The target was a GYD domain-containing protein from a Deltaproteobacteria bacterium.

Target sequence: MPVYVSLLRFTQQGVEAVKEQGSRMDRIKEAYRAAGGELIAYYATRGRYDGIAVYRMKDDAAAAAFCLAIMSKGNVRSETMRAFEEAEYREILGNLPS

Starting antibody Fv, with heavy (H:) and light (L:) chains each numbered sequentially: VH: QVQLKQSDAELVKPGASVKISCKASGYTFTEYLIHWVKQKPEQGLDWIGYIDPEDGDTKYNEKFKDKVTLTADKSSSTASMHLNSLTSEDSAVYFCKRLDSDNAYWGQGTTLTVSS VL: DILMTQSHKFMSTSVGDRVSITCKASQDIVLFLAWYQQKPGRSPKVLIYSARYRATGVPDRFTGSGSGTDFTLTISNVQSEDLTDYFCQQLFDEPRTFGVGTKLELK

Co-folded model of the target and the binder:
Amino acid sequence: MPVYVSLLRFTQQGVEAVKEQGSRMDRIKEAYRAAGGELIAYYATRGRYDGIAVYRMKDDAAAAAFCLAIMSKGNVRSETMRAFEEAEYREILGNLPS
Amino acid sequence: QVQLKQSDAELVKPGASVKISCKASGYTFTEYLIHWVKQKPEQGLDWIGYIDPEDGDTKYNEKFKDKVTLTADKSSSTASMHLNSLTSEDSAVYFCKRLDSDNAYWGQGTTLTVSS
Amino acid sequence: DILMTQSHKFMSTSVGDRVSITCKASQDIVLFLAWYQQKPGRSPKVLIYSARYRATGVPDRFTGSGSGTDFTLTISNVQSEDLTDYFCQQLFDEPRTFGVGTKLELK
């Protein structure tokens, strides 16, 4: 399954939600599973972004649907990238023309 | 292999309480939520809520919050649902389930009969 | 609560036919819909997750389609073992509500 990286920023509503419920890693993992994916890693960060999620989804449409669903709840905004693991990237380089 | 094994059928009187158990095996119990579902004949399925076995965090469907209490015991890998003040409306088959990305694992169901 | 509506409680079909079972959500749930099959006396079995992906081991005669509010489970080349109950469930928001089910019967 393809790998994605989402860079997350809390909205004001999201900050309030975190205070109320605390860290709920298994709820977060469950949300990815409900979308047919799997969370590989999550890092709370300081600076421009509040978190980084690395995850697998079935395809680009599934990843886009998940990101829309998360943002539609109003707690986070995300910037999402398709990521390639080392083996995938080596294959891409091997298929470069000329 | 992932298995959820539920306790045996129960026959109880109105006003009593009952505990339905769900023993998990074949995976790390604390890494997945356990969901509970009620099924009455001819009325379909109702989502009751879930428990996180890691820390006991729960979420309840509002219609069940005064009826149901969910618990989990890490040492026995067992999630439990306690139903109080039983009435005939509580007679149903109750399932535990665990969600995965491409599958869902269900217990075999526990039939609860509330009869005077 | 998101209401899940399966408009037909019963549907008649014949072995070998193509049948479509519908499910409508009261609000946009994107792709967050699962389809389940349940045989009498058994627990539900997931057929389709995220509206359109077959669960492991599910025959390819089962296909899911739709997004947003309108969803369809299509069974091509219906087999005798397919004559049972089918439920949709939304996983977009809590409570994670179900449709009332559609029973597929022999014509």

Every structure and effect described here was predicted, and none came from a binding measurement.

## Mutant 1: H:Glu31Lys and L:Tyr53Ile

This pair of substitutions was computed to be unfavorable against the starting design. In CDR-H1, the backbone of H:Glu31 had hydrogen-bonded to the target's Arg33 (target residues carry no prefix), whereas lysine only grazed Arg33 and Asp26. In CDR-L2, isoleucine still rested against Lys58 but could not reproduce the tyrosine's hydrogen bond to Asp59. Either loss could have been responsible, and the starting sequence remained the working design.

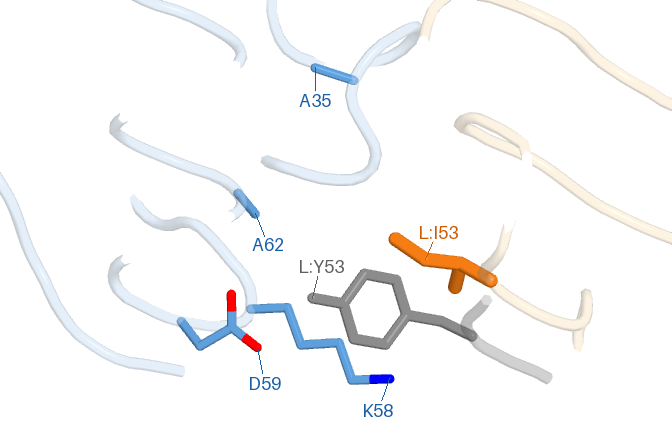
L:Tyr53Ile near the target's Lys58, Asp59 and Ala62, with the old side chain in gray, the new one in orange and target residues in blue. These views use one predicted model apiece and draw its polar contacts as dashes; the text follows the consensus of the predictions, so the two can differ.

## Mutant 2: H:Leu99Val

The predicted effect of H:Leu99Val was strongly negative. From CDR-H3, the leucine had lain against Glu30, Arg33 and Ala34, along one face of a target helix. With valine, the model could not place the antibody reliably. Valine is shorter and branches closer to the backbone, so it may have lacked the reach to cover this surface. Leucine stayed.

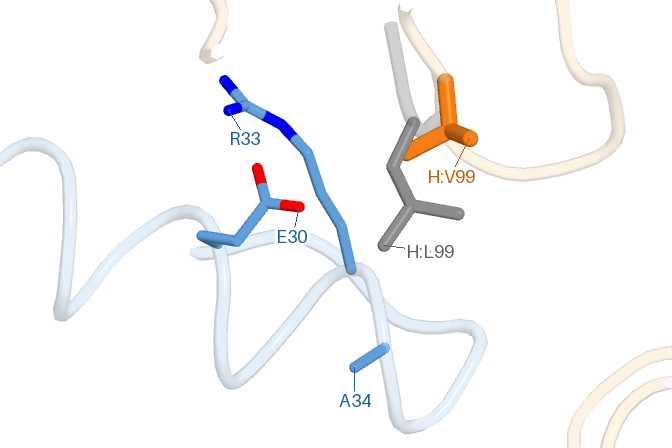
H:Leu99Val overlaid on the earlier design's pose, beside Glu30, Arg33 and Ala34.

## Mutant 3: H:Asp100Glu and L:Phe32Gln

With these substitutions the antibody was far less likely to bind, by the model, and no trustworthy complex emerged. H:Asp100 in CDR-H3 had only brushed Arg33, while L:Phe32 in CDR-L1 had covered Ala35, Phe66 and Ala69. A polar amide would be a poor partner for that nonpolar patch, although the longer acid in CDR-H3 could also have done harm. Neither was kept.

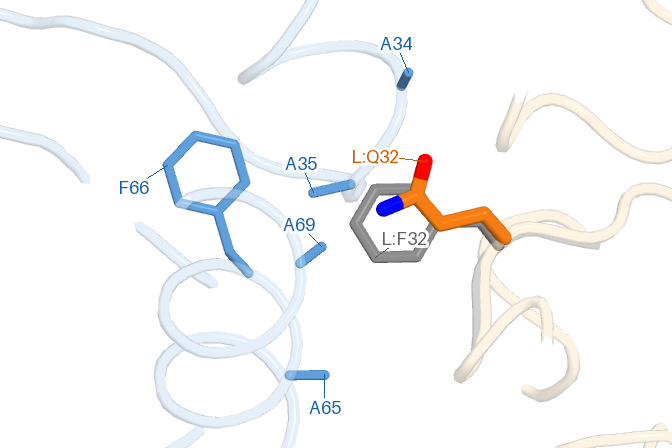
L:Phe32Gln overlaid on the earlier design's pose, near Ala35, Phe66 and Ala69.

## Mutant 4: H:Asp52Ile

H:Asp52Ile was computed to be favorable. The aspartate in CDR-H2 had been pressed against the target's Asp26, putting two negative charges close together. Isoleucine removed that pairing and made contact with Ser23, Asp26 and Arg27. Nearby, H:Asp55 gained a hydrogen bond to Ser23, while H:Tyr50 gave up its packing against Arg27. Relief of repulsion and a good fit probably both helped, and this mutant became the working design.

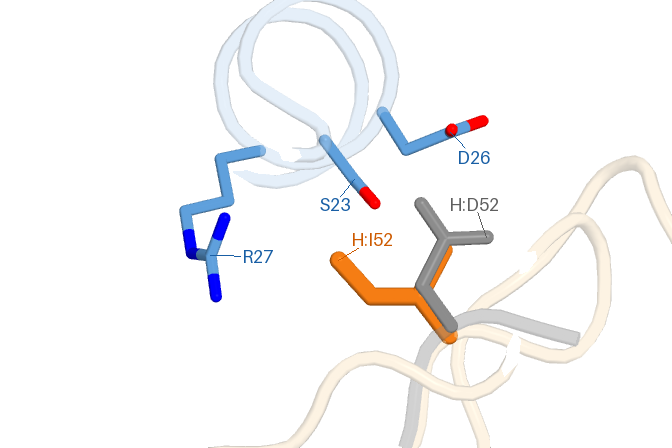
H:Asp52Ile with the target's Ser23, Asp26 and Arg27.

## Mutant 5: H:Ile52Leu and L:Tyr53Pro

Together, these had a large negative predicted effect. Leucine held on to Asp26 but not Ser23 or Arg27, and the hydrogen bond from H:Asp55 to Ser23 disappeared. Proline retained contact with Lys58 while losing the tyrosine's contact with Ala62 and its hydrogen bond to Asp59; it may also have strained the CDR-L2 backbone. With both chains affected, the cost could not be assigned to either substitution. The working design was unchanged.

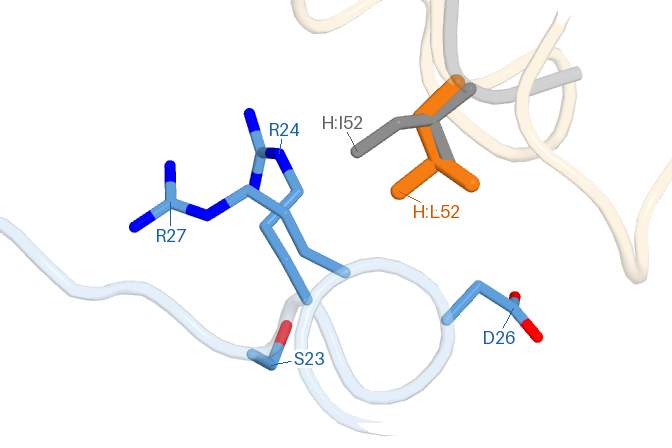
H:Ile52Leu near Ser23, Asp26 and Arg27.

## Mutant 6: H:Glu54Lys and L:Arg96Gln

By the model, this mutant was more likely to bind. H:Glu54 in CDR-H2 had hardly reached Asp26, but lysine lay against it and formed a salt bridge, despite coming near the positive Lys29. H:Glu31 also gained a salt bridge with Lys29. In CDR-L3, glutamine gave up the arginine's salt bridge with Glu30 and made no lasting contact with the target.

The new charge pairs offered a plausible explanation, but the substitutions were not tested separately, so the glutamine may have helped or merely been tolerated. Both entered the working design.

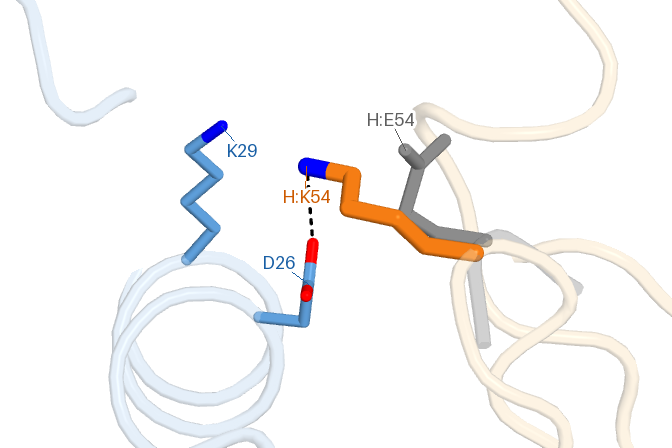
H:Glu54Lys with the target's Asp26 and Lys29.

## Mutant 7: H:Leu99Phe

Phenylalanine at H:99 was computed to be unfavorable. The ring touched Glu30 but lost the leucine's contacts with Arg33 and Ala34, and L:Leu91 also came away from Ala34. Since both a smaller and a larger hydrophobic side chain had fared worse, this position seemed to depend on shape as well as nonpolar character. Leucine was retained.

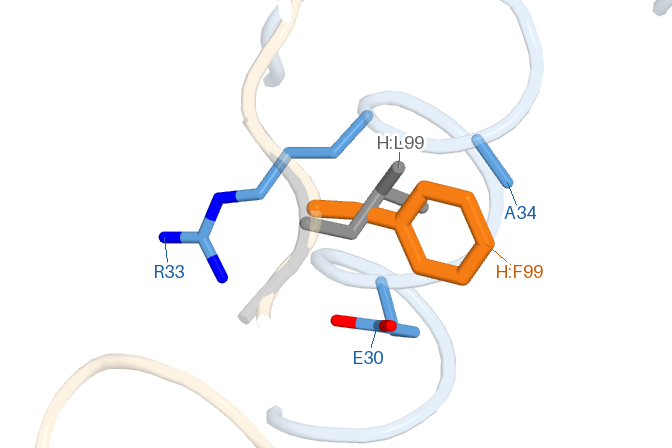
H:Leu99Phe beside Glu30, Arg33 and Ala34.

## Mutant 8: H:Asp55Thr and L:Val30Phe

The predicted effect of this pair was positive. In CDR-L1, valine had touched Ala65, whereas phenylalanine lay farther along that helix, across Leu68, Ala69 and Ser72. In CDR-H2, threonine preserved the hydrogen bond to Ser23 while removing a negative charge. L:Ser50 added a hydrogen bond to the Gly36 backbone and L:Phe92 settled against Lys73, though H:Asp57 lost its salt bridge with Arg27.

Broader coverage of a largely nonpolar surface may have driven the gain, but the threonine could have contributed too. Both were carried into the working design.

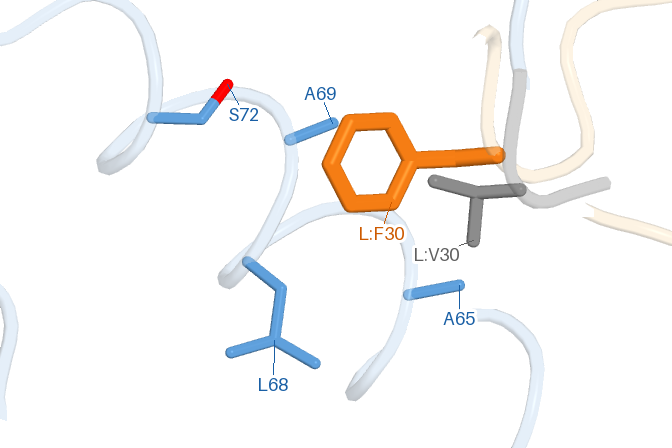
L:Val30Phe with Ala65, Leu68, Ala69 and Ser72.

## Mutant 9: H:Glu31Asp and H:Tyr50Ile

This combination was computed to be roughly neutral. The shorter aspartate kept the backbone hydrogen bond to Arg33 but lost the salt bridge with Lys29. Isoleucine in CDR-H2 replaced the tyrosine's hydrogen bond to Arg27 with simple packing, and L:Glu94 formed a salt bridge with that arginine. Gains and losses may have canceled, and the working design stood.

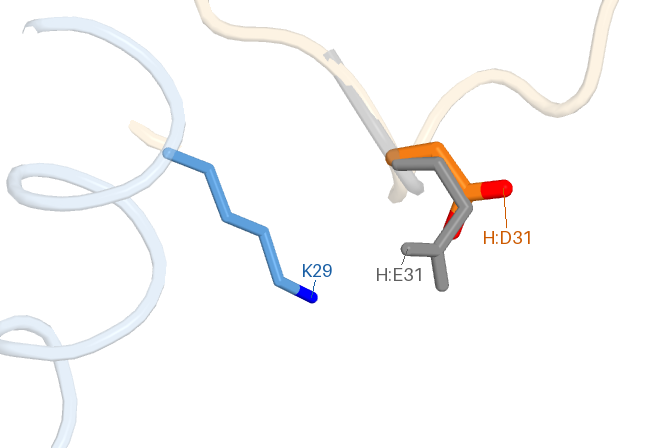
H:Glu31Asp with the target's Lys29.

## Mutant 10: H:Tyr50Phe and H:Lys54Tyr

The model found this mutant about as likely to bind as the working design. Lacking a hydroxyl, H:Phe50 leaned against Arg27 without a hydrogen bond, and L:Glu94 again paired with the arginine. H:Tyr54 made only glancing contact with Asp26, giving up the salt bridge but also removing a positive charge from beside Lys29. Neither polar interaction appeared indispensable in this combination, and neither substitution was adopted.

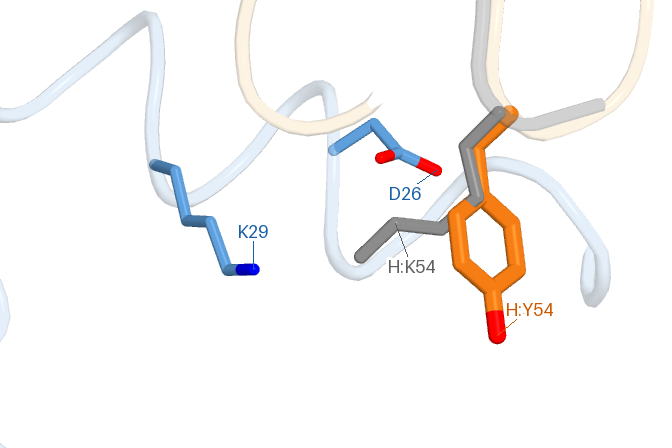
H:Lys54Tyr near Asp26 and Lys29.

## Mutant 11: H:Leu33Arg and L:Phe30Val

These substitutions were computed to be highly unfavorable, leaving no reliable placement of the antibody. H:Leu33 in CDR-H1 had sat against Asp26 and Glu30, and L:Phe30 against Leu68, Ala69 and Ser72. Earlier designs had accommodated valine at L:30, which made the arginine the stronger suspect, though it was not tested alone. Its charge suited the two acids, but its long side chain may not have fitted between the proteins. Both were discarded.

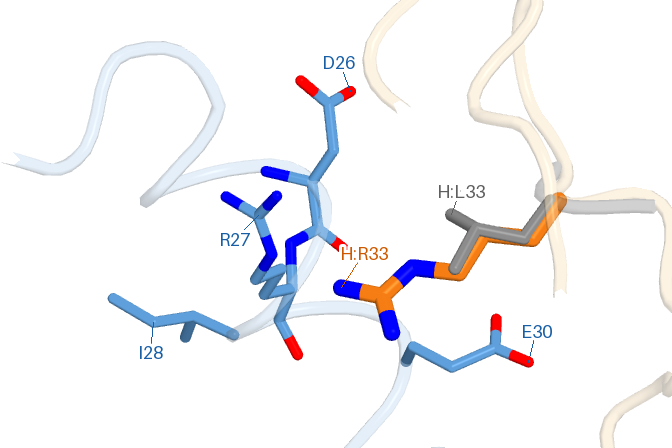
H:Leu33Arg overlaid on the earlier design's pose, near Asp26, Arg27 and Glu30.

## Mutant 12: H:Ile52Ser and L:Phe30Tyr

Here the predicted effect was negative. Serine hydrogen-bonded to Asp26 but gave up the isoleucine's packing against Asp26 and Arg27. Its neighbors suffered as well: H:Tyr50 and H:Thr55 lost their hydrogen bonds to Arg27 and Ser23, and H:Lys54 lost its salt bridge with Asp26. L:Tyr30 covered the same residues as phenylalanine had. The contacts therefore pointed toward the serine without excluding a cost from the tyrosine, and the working design was kept.

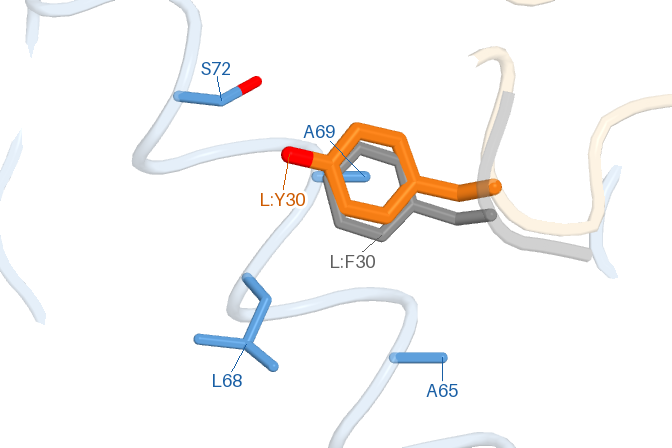
L:Phe30Tyr with Leu68, Ala69 and Ser72.

## Mutant 13: L:Ser50Asp and L:Tyr53Leu

This double substitution in CDR-L2 made the antibody much less likely to bind, by the model, which could not settle on a pose. L:Ser50 had hydrogen-bonded to the backbone of Ala35 and Gly36, where a target helix runs into a loop. Exposed carbonyl oxygens at such a helix end suit a hydroxyl donor and would tend to repel aspartate. Leucine, meanwhile, could not supply the tyrosine's hydrogen bond to Asp59. Either change could have been damaging, and neither was retained.

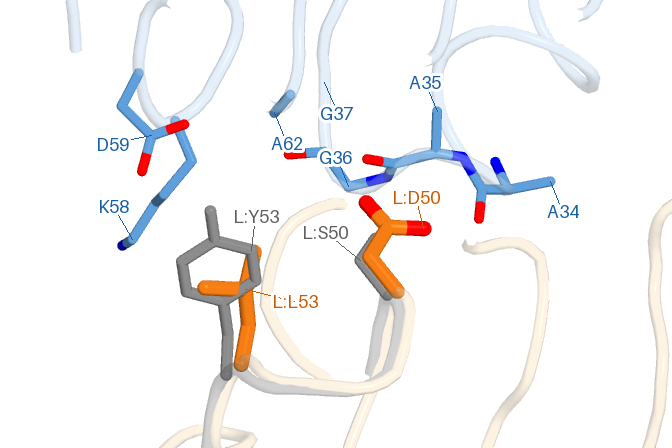
L:Ser50Asp and L:Tyr53Leu overlaid on the earlier design's pose, near Ala35, Gly36, Lys58 and Asp59.

## Mutant 14: H:Ile52Phe

On its own, H:Ile52Phe was computed to be unfavorable. The ring met Asp26 but not Arg27. Around it, the H:Lys54 salt bridge and the H:Thr55 hydrogen bond were lost, and the negative H:Asp57 ended up near Asp26. The bulkier side chain seemed to disturb how the whole loop sat on the target, so isoleucine stayed.

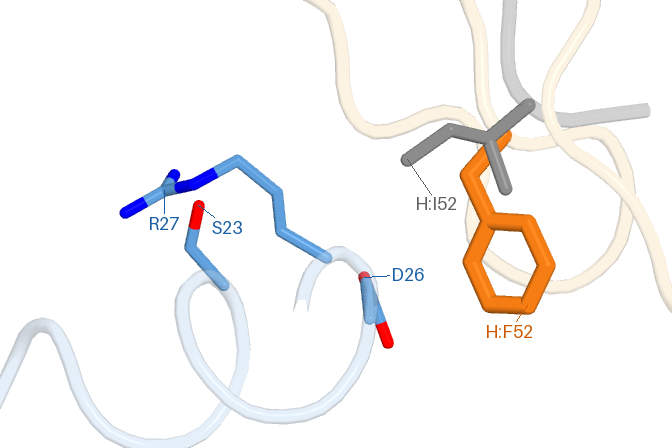
H:Ile52Phe near Ser23, Asp26 and Arg27.

## Mutant 15: L:Phe32Val

The predicted effect of L:Phe32Val was negligible. Valine kept contact with Ala34 but no longer reached Ala35, Phe66 or Ala69, and the contacts did not explain why this cost so little. An aromatic ring was apparently not required here, at least with L:Phe30 present. The working design kept its phenylalanine.

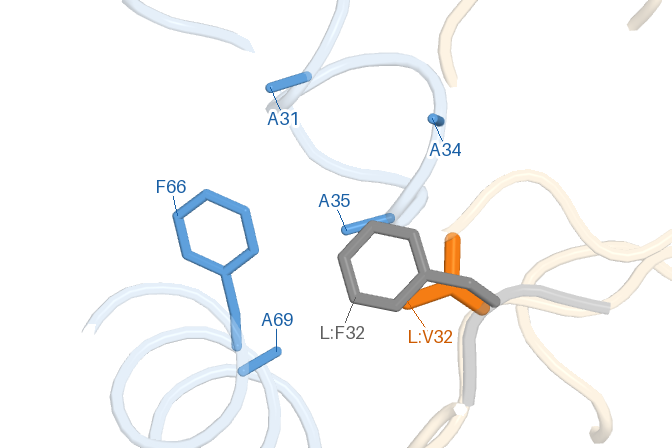
L:Phe32Val with Ala34, Ala35, Phe66 and Ala69.

## Mutant 16: H:Tyr32Leu

With leucine at H:32, the antibody was less likely to bind, by the model. Both side chains rested against Arg33, but the neighboring H:Glu31 lost its salt bridge with Lys29, and H:Ser101 traded packing against Gly37 for a hydrogen bond to its backbone. An aromatic face can interact with arginine's charged group in a way that leucine cannot, which may have mattered. Tyrosine remained.

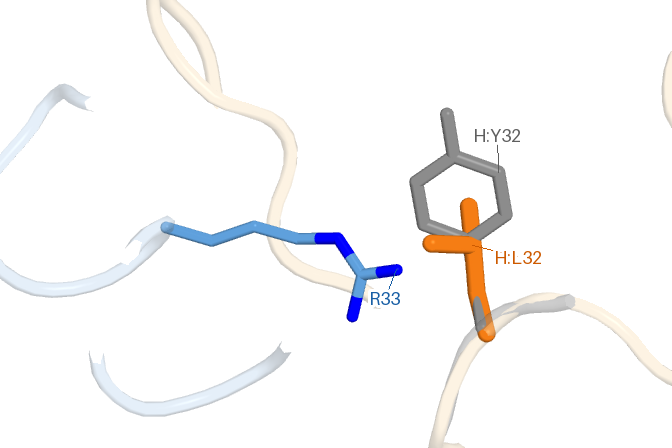
H:Tyr32Leu beside the target's Arg33.

## Mutant 17: H:Tyr32Asn and L:Leu91Val

This pair was computed to be unfavorable. Asparagine scarcely reached Arg33, and the salt bridge between H:Glu31 and Lys29 again disappeared. In CDR-L3, valine only skimmed Ala34, which the leucine had covered, and L:Phe32 lost contact with that alanine too. Both smaller side chains seemed to loosen the fit against the same helix, in unknown proportions. Neither was carried forward.

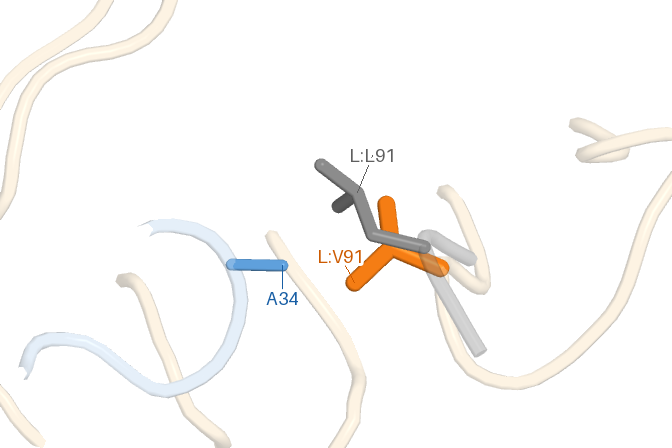
L:Leu91Val beside the target's Ala34.

## Mutant 18: H:Ile52Asp

Restoring the original aspartate had a negative predicted effect. It once more placed a negative charge against Asp26 and gave up the isoleucine's contact with Arg27, while H:Thr55 lost its hydrogen bond to Ser23. The preference for isoleucine thus held even with H:Lys54 nearby, and the working design was left as it was.

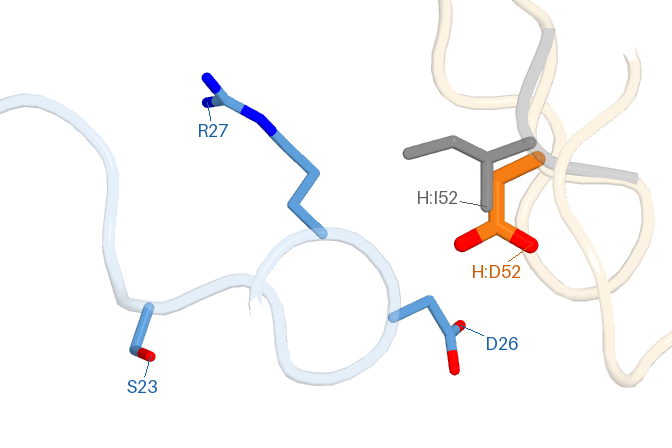
H:Ile52Asp with Ser23, Asp26 and Arg27.

## The final design

The best design overall was mutant 8, which carried H:Asp52Ile, H:Glu54Lys, H:Asp55Thr, L:Val30Phe and L:Arg96Gln. By the model, it was far more likely to bind than the starting antibody, and its interface was predicted with confidence.

Final sequence: VH: QVQLKQSDAELVKPGASVKISCKASGYTFTEYLIHWVKQKPEQGLDWIGYIIPKTGDTKYNEKFKDKVTLTADKSSSTASMHLNSLTSEDSAVYFCKRLDSDNAYWGQGTTLTVSS VL: DILMTQSHKFMSTSVGDRVSITCKASQDIFLFLAWYQQKPGRSPKVLIYSARYRATGVPDRFTGSGSGTDFTLTISNVQSEDLTDYFCQQLFDEPQTFGVGTKLELK

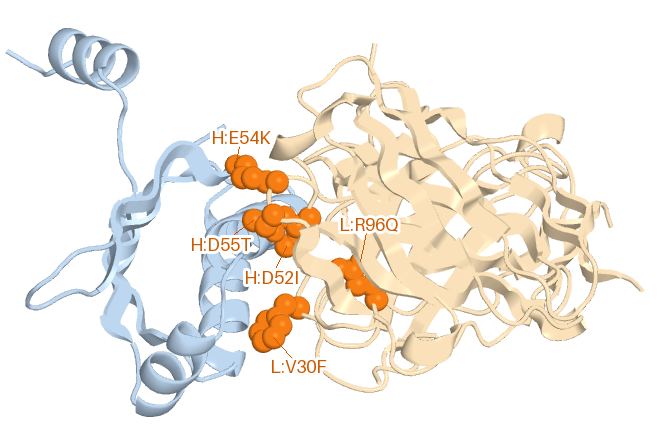
The final complex, with the target in pale blue, the antibody in pale orange and the side chains that differ from the start as orange spheres.

## What the predictions favored

Along the target helix from Asp26 to Ala35, the predictions favored side chains of the right shape, even against charged residues. The clearest cases were isoleucine at H:52, against Asp26 and Arg27; leucine at H:99, across Glu30, Arg33 and Ala34; and tyrosine at H:32, against Arg33. Evidence from paired substitutions also supported keeping H:Leu33 and L:Leu91. All three adopted CDR-H2 substitutions removed an acid near Ser23 and Asp26, with H:Thr55 preserving a hydrogen bond and H:Lys54 adding a salt bridge that appeared replaceable.

On the helix bearing Leu68 and Ala69, the favored design offered nonpolar cover from L:Phe30 and L:Phe32, though valine served about as well at L:32. Between the helices and the adjoining loops, it used the hydroxyls of L:Ser50, for the backbone of Ala35 and Gly36, and L:Tyr53, for Asp59. Every mutant that replaced this tyrosine fared worse, although each carried a second substitution.

The predictions argued against an acid or a bulky ring at H:52, valine or phenylalanine at H:99, and loss of the ring at H:32. With less certainty, because they were tested only in pairs, they also discouraged arginine at H:33, glutamine at L:32, aspartate at L:50 and proline at L:53.